Client: The target is large ribosomal subunit protein uL23: MSWDVIKHPHVTEKAMNDMDFQNKLQFAVDDRASKGEVADAVEEQYDVTVEQVNTQNTMDGEKKAVVRLSEDDDAQEVASRIGVF

My starting antibody Fv is: VH: EVQLVESGGGLVQPGGSLRLSCAASGFNFRRSRMNWVRQAPGKGLEWVGEIKSKKRGGTTHYAESVKGRFTISRDDSKNSLYLQMNSLKTEDTAVYYCARLHGGSSDGDDGKYGKAPWGQGTTVTVSS VL: DIVMTQTPLSLSVTPGQPASISCKSSQSLVNRYGYTYLNWVLQKPGQSPQRLIYEASNLDSGVPDRFSGSGSGTDFTLKISRVEAEDVGVYYCMQTLELTTFGQGTKLEIK

Structure prediction before any mutation:
Amino acid sequence: MSWDVIKHPHVTEKAMNDMDFQNKLQFAVDDRASKGEVADAVEEQYDVTVEQVNTQNTMDGEKKAVVRLSEDDDAQEVASRIGVF
Amino acid sequence: EVQLVESGGGLVQPGGSLRLSCAASGFNFRRSRMNWVRQAPGKGLEWVGEIKSKKRGGTTHYAESVKGRFTISRDDSKNSLYLQMNSLKTEDTAVYYCARLHGGSSDGDDGKYGKAPWGQGTTVTVSS
Amino acid sequence: DIVMTQTPLSLSVTPGQPASISCKSSQSLVNRYGYTYLNWVLQKPGQSPQRLIYEASNLDSGVPDRFSGSGSGTDFTLKISRVEAEDVGVYYCMQTLELTTFGQGTKLEIK
């Protein structure tokens, strides 16, 4: 169940490199969200399986999540579906 | 709680058929690649096959020893995995486990994320 | 198929002493992103298998920190720094880079 966990994808140069070379997507997420809540929300919203979530806090209580997808999922393909490209 | 429960094992004659079921709960079954693994008495673990999520076409792969005789299927509405075993041989005698073998992080969360559960197993005995 | 070879196949250890199990794969377990698909699984007597370590070196949730995994490419090691009675069972390495395969297992006993 997702209650505004995911705010938006990040499309920086680092986010693009993560997608291309590490099968990862980056998102701005609610600062209250746990790693498990981020994983659940990403899996439900984008129909993928999440292997790993790392988070870091940014300015103004914003939280960034770096989400590694399973070997069965392709971060580039997912990003294409959500319009990042 | 993450759980897998196998059922349907029993005694079968060579050449017979048997269908195993695996009920899943507590994790994202429909997005998971699922596996059957077996263990013959006194032997090690042997992978039997896998089925990918329906997003990935529901593609199946099998160990050479069972190819053409065993069929893996899934019903995502019931969170259930199945193994149809036909043309059974005495060497198919084993405990059969369902498992999620492809899982990632276990970083400090009690959700569905990163779990790799195994069921308790169900015993299949193929004997004349 | 990727062949997984474990050594030793049997290990008898005095409680409190270290134990080490080796696993060698017939080809690299590193994917194009640099992730290593080597896992360690324990089957305790009378129980189902349970994963201990994923991606060569990461402990699964609830696994005591006396367990550690190391290695890269084709050569992997599971270590127990101080063996306890509850560690008895059969240890398998398992690769998931391609169609899953297991090592032969290493039976750990207390002596």

How does it sit?

Consultant: Structures and binding outcomes here are all computer predictions, not measurements. Numbering is sequential along each chain. Basic residues in heavy CDR1 and CDR2 face the target's acidic E44, D47, D72 and D73. Heavy CDR3 meets the target strand from E51 to V53, while light CDR1 covers target F21, Q22 and N23.

Client: Call the best design so far the template. The first step combines heavy R30K, heavy S32A and light Y35P. Heavy R30 pairs with target D47, heavy S32 has no stable contact, and light Y35 touches target Q22 and R68.

Consultant: Computed binding holds level, and the template stays. Both heavy positions lack steady contacts, and the proline keeps only target R68. New bonds elsewhere, to target E71 and E51, may compensate.

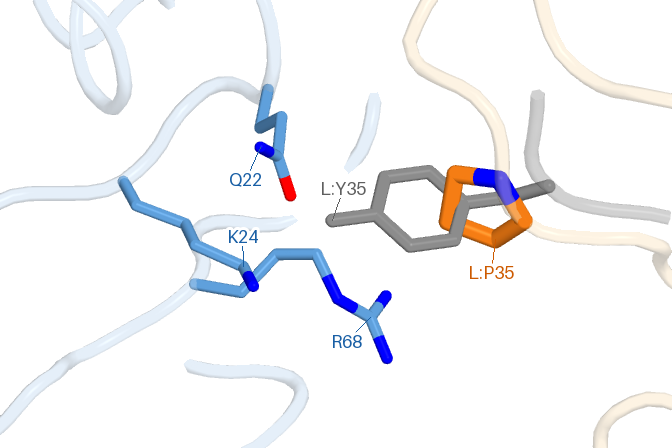
Light Y35P near target Q22, K24 and R68, with the old side chain gray, the new orange and the target blue. The close-ups each come from a single predicted structure, whose polar contacts are dashed; the discussion ignores those that don't recur across predictions.

Client: What about heavy D107E? The aspartate grazes target K35.

Consultant: It is predicted to be tolerated, but isn't adopted. Glutamate also just brushes K35, so extra length seems to add little.

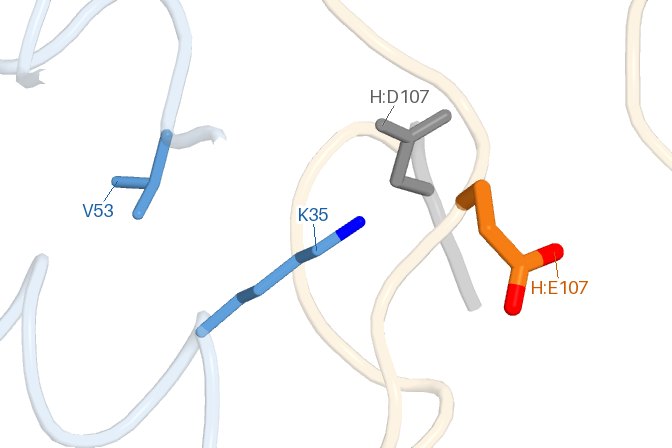
Heavy D107E near target K35 and V53.

Client: And heavy S106V, where serine has no regular partner?

Consultant: Computed binding is essentially unchanged, so serine stays. Valine rests against target K35 and V53, without evident benefit.

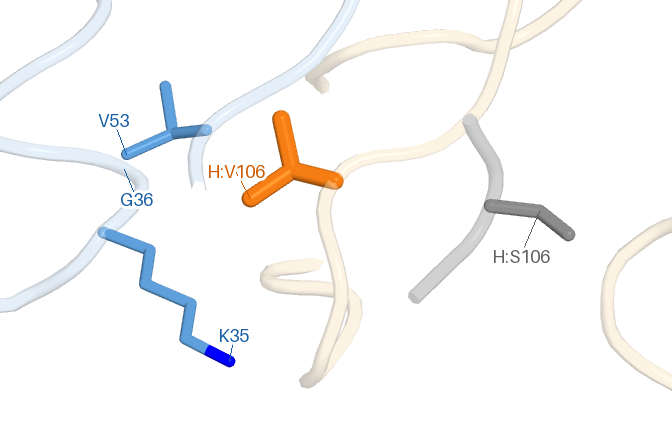
Heavy S106V near target K35, G36 and V53, with the old binder overlaid on the new pose.

Client: Next come heavy R30H, heavy K55Q and light Y35Q. Both original heavy residues contact target D47, and the tyrosine touches target Q22 and R68.

Consultant: Computed binding goes down, and the set is dropped. No reliable pose emerges, so contacts cannot explain the loss or single out a mutation.

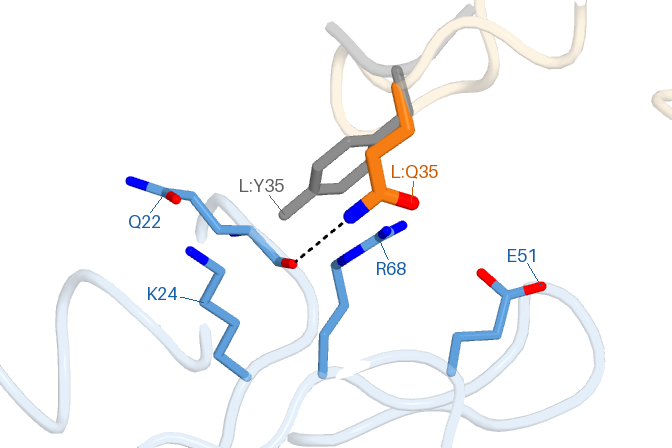
Light Y35Q near target Q22, K24, E51 and R68.

Client: Light Y33 lies against target F21, Q22 and N23. What does Y33I do?

Consultant: It is predicted to be severely damaging and is discarded. The binder's placement becomes uncertain, but plausibly a branched side chain cannot cover this patch as a flat ring does.

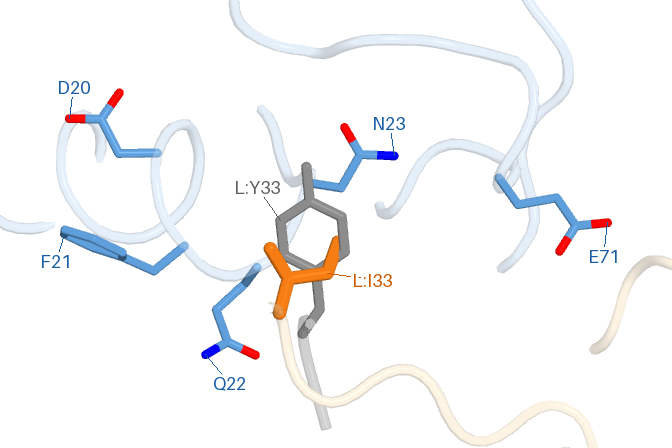
Light Y33I near target F21, Q22 and N23.

Client: Heavy S105G? Serine touches target Q52 and shares a backbone hydrogen bond with target E51.

Consultant: Computed binding hardly moves, and the template stands. Glycine only skims E51, though a new salt bridge from heavy K55 to target D47 may offset that.

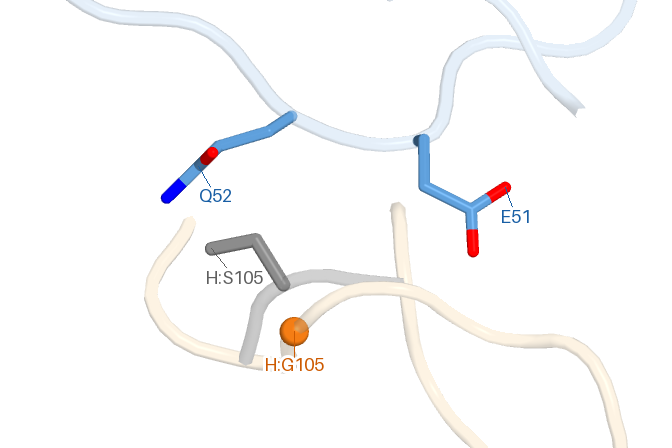
Heavy S105G beside target E51 and Q52.

Client: Heavy R56 bonds to the backbone of target D72 and forms a salt bridge with target D73. How does R56H fare?

Consultant: Computed binding goes up, making this the template. Histidine sits against D72 and hydrogen-bonds to D73. A compact, less flexible side chain may suit this acidic loop enough to outweigh the lost salt bridge.

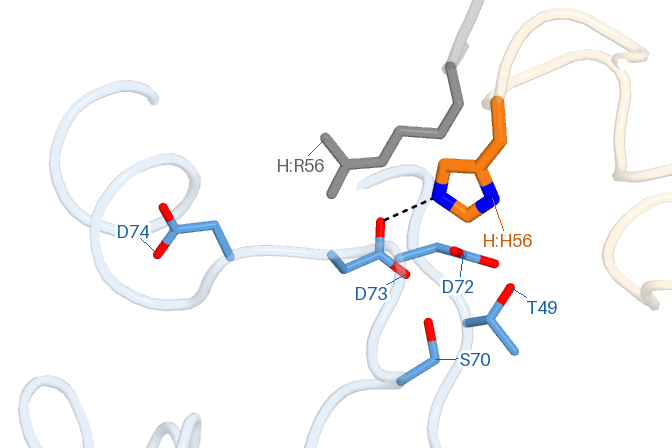
Heavy R56H near target D72, D73 and D74.

Client: What of light N31Q? The asparagine hydrogen-bonds to target E71.

Consultant: This step is predicted to be damaging, so asparagine remains. Glutamine keeps the bond, but light Y35 loses its packing against target Q22, even as heavy CDR3 gains contacts. The longer amide may disturb the light loop.

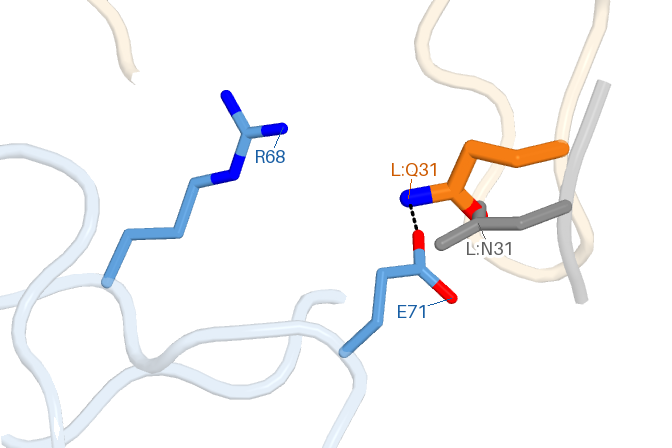
Light N31Q near target R68 and E71.

Client: And heavy K55N? Lysine touches target D47 and sits near target R81.

Consultant: The mutation is predicted to be advantageous and joins the template. Asparagine hydrogen-bonds to the D47 backbone, and heavy H56 now packs against target D73. Removing a positive charge near R81 probably helps too.

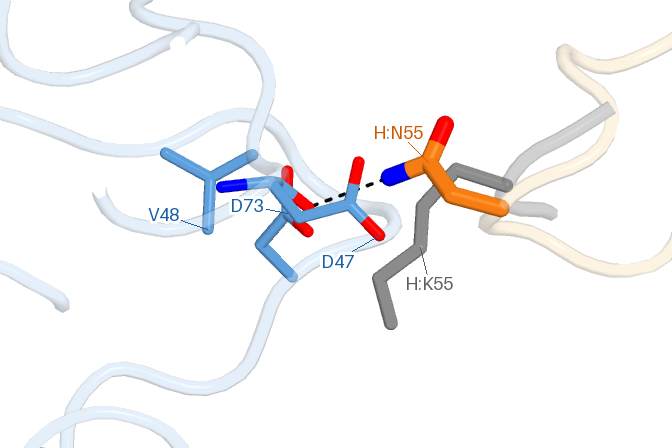
Heavy K55N near target D47, V48 and D73.

Client: Now heavy S106V, heavy Y113P and light Y33F together. The serine has no steady contact. Heavy Y113 touches target G36, A39 and V50 and bonds to the target backbone from E51 to V53. Light Y33 covers target F21 to N23.

Consultant: Computed binding goes up, and all three enter the template. The pose shifts: proline only brushes target E51, while valine nestles against target A39, V50, E51 and Q52, pairing backbones with V50. Phenylalanine keeps the old ring's contacts. Since S106V alone was neutral earlier, removing the heavy tyrosine may make room for valine, though no mutation can take sole credit.

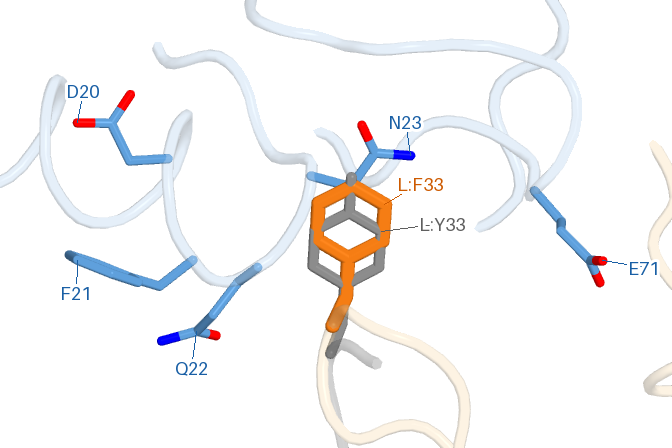
Light Y33F near target F21, Q22 and N23.

Client: How about heavy H56Y, heavy V106T and light F33Y? Histidine contacts target D72 and D73, valine target A39 and V50 to Q52, and phenylalanine target F21 to N23.

Consultant: Computed binding goes down sharply, leaving the template as it is. There is no dependable pose to interpret. Tyrosine served at light 33 before, so suspicion falls more on bulk at heavy 56 or polarity at heavy 106, but neither is isolated.

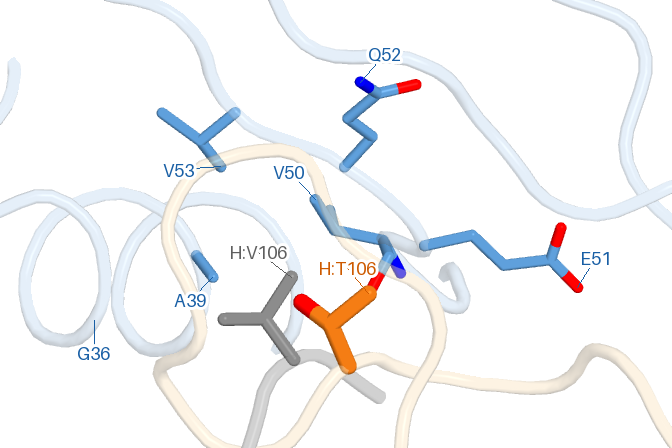
Heavy V106T near target A39, V50, E51 and Q52, with the variant overlaid on the earlier pose.

Client: Then heavy D109R, heavy G111I and light F33N? Aspartate hydrogen-bonds to target S34, glycine pairs backbones with target V53, and the ring covers target F21 to N23.

Consultant: The combination is predicted to be very damaging and is set aside. In a shifted pose, neither new heavy residue holds a contact, asparagine touches only target Q22, and heavy V106 loses target V50. Losing the ring and loosening heavy CDR3 could both contribute.

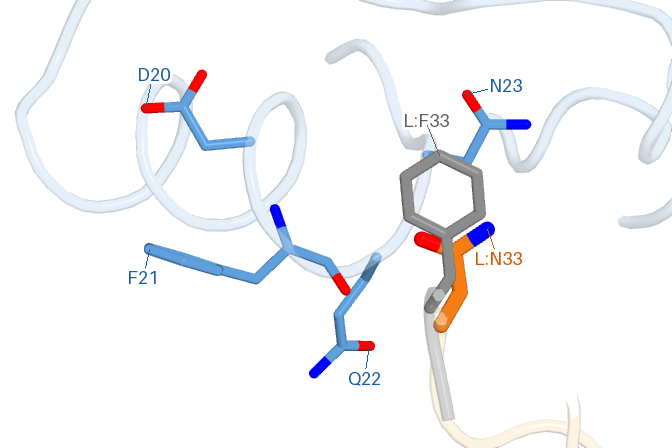
Light F33N near target D20, F21, Q22 and N23.

Client: What about heavy G111P alone, at that backbone bond to target V53?

Consultant: Computed binding goes down, so glycine stays. The pose moves, proline finds no lasting contact, and bonds to target E43, V48 and V50 disappear. Proline lacks a backbone NH and restricts the loop's shape, either of which could break the pairing.

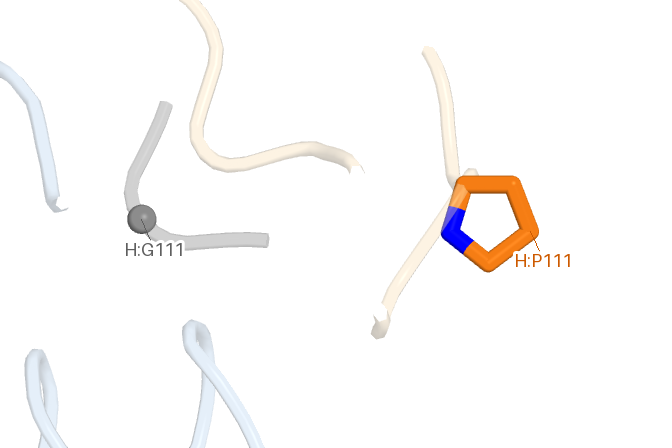
Heavy G111P, with the old binder overlaid on the new pose.

Client: Heavy R30N? In this template, arginine forms a salt bridge with target E44.

Consultant: It is predicted to be tolerated, without displacing the template. Asparagine has no stable partner, so the bridge seems dispensable, perhaps because heavy R31 also engages E44.

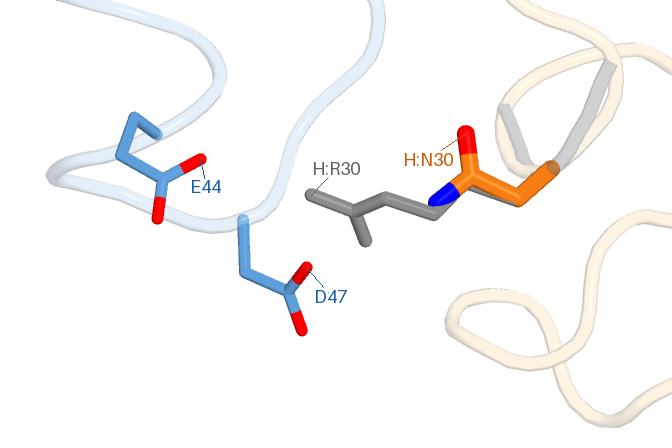
Heavy R30N near target E44 and D47.

Client: And heavy S105K, D109H and G111M? The current residues bond to target E43, S34 and V53, respectively.

Consultant: Computed binding goes far down, and none is kept. Lysine grazes target E51 and Q52, histidine grazes target K35, and methionine holds nothing steadily. Heavy V106 also loses its backbone bond to target V50, suggesting that the mutations together unseat the loop.

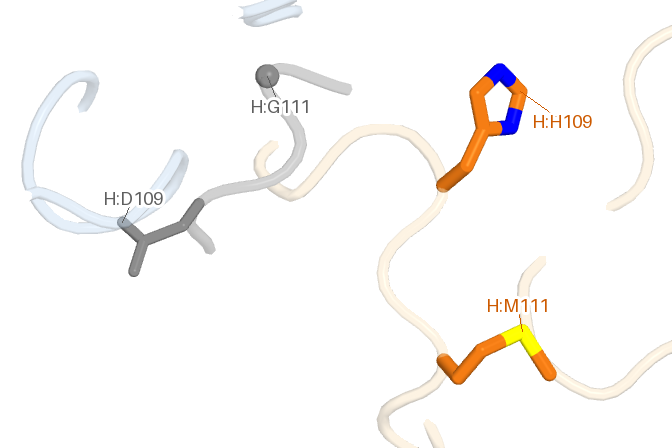
Heavy D109H and G111M, with the old binder overlaid on the new pose.

Client: Which design ranks highest overall?

Consultant: The one carrying heavy K55N, R56H, S106V and Y113P with light Y33F. Its predicted binding is far better than the start's, and its modelled interface is confident: VH: EVQLVESGGGLVQPGGSLRLSCAASGFNFRRSRMNWVRQAPGKGLEWVGEIKSKNHGGTTHYAESVKGRFTISRDDSKNSLYLQMNSLKTEDTAVYYCARLHGGSVDGDDGKPGKAPWGQGTTVTVSS VL: DIVMTQTPLSLSVTPGQPASISCKSSQSLVNRFGYTYLNWVLQKPGQSPQRLIYEASNLDSGVPDRFSGSGSGTDFTLKISRVEAEDVGVYYCMQTLELTTFGQGTKLEIK

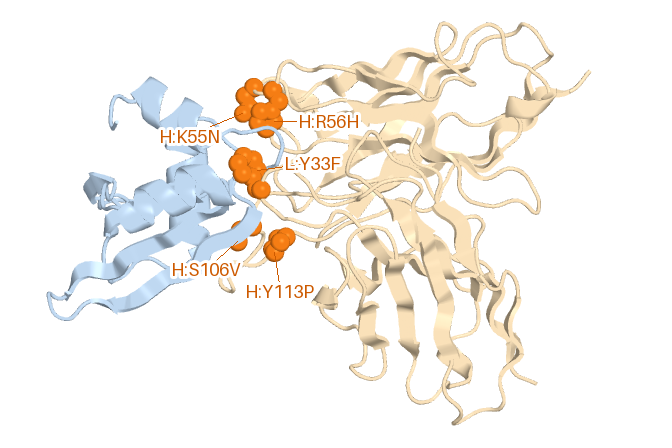
The final complex, with the target pale blue, the binder pale orange and side chains differing from the start as orange spheres.

Client: So what does this target want?

Consultant: The predictions favor a design with basic heavy R31 facing target E44 and D47, and heavy R33 and K52 facing target D72. Positive charge isn't best everywhere, however: compact hydrogen bonders, asparagine at heavy 55 and histidine at heavy 56, outrank lysine and arginine. In heavy CDR3, they favor V106 alongside P113, with V106 and G111 bonding to the target backbone. On the light chain, they favor an aromatic ring at 33 and the shorter amide at 31.

Heavy 30 appears forgiving. Avoid nonaromatic replacements at light 33, proline at heavy 111, and combinations that put bulkier residues at heavy 109 and 111.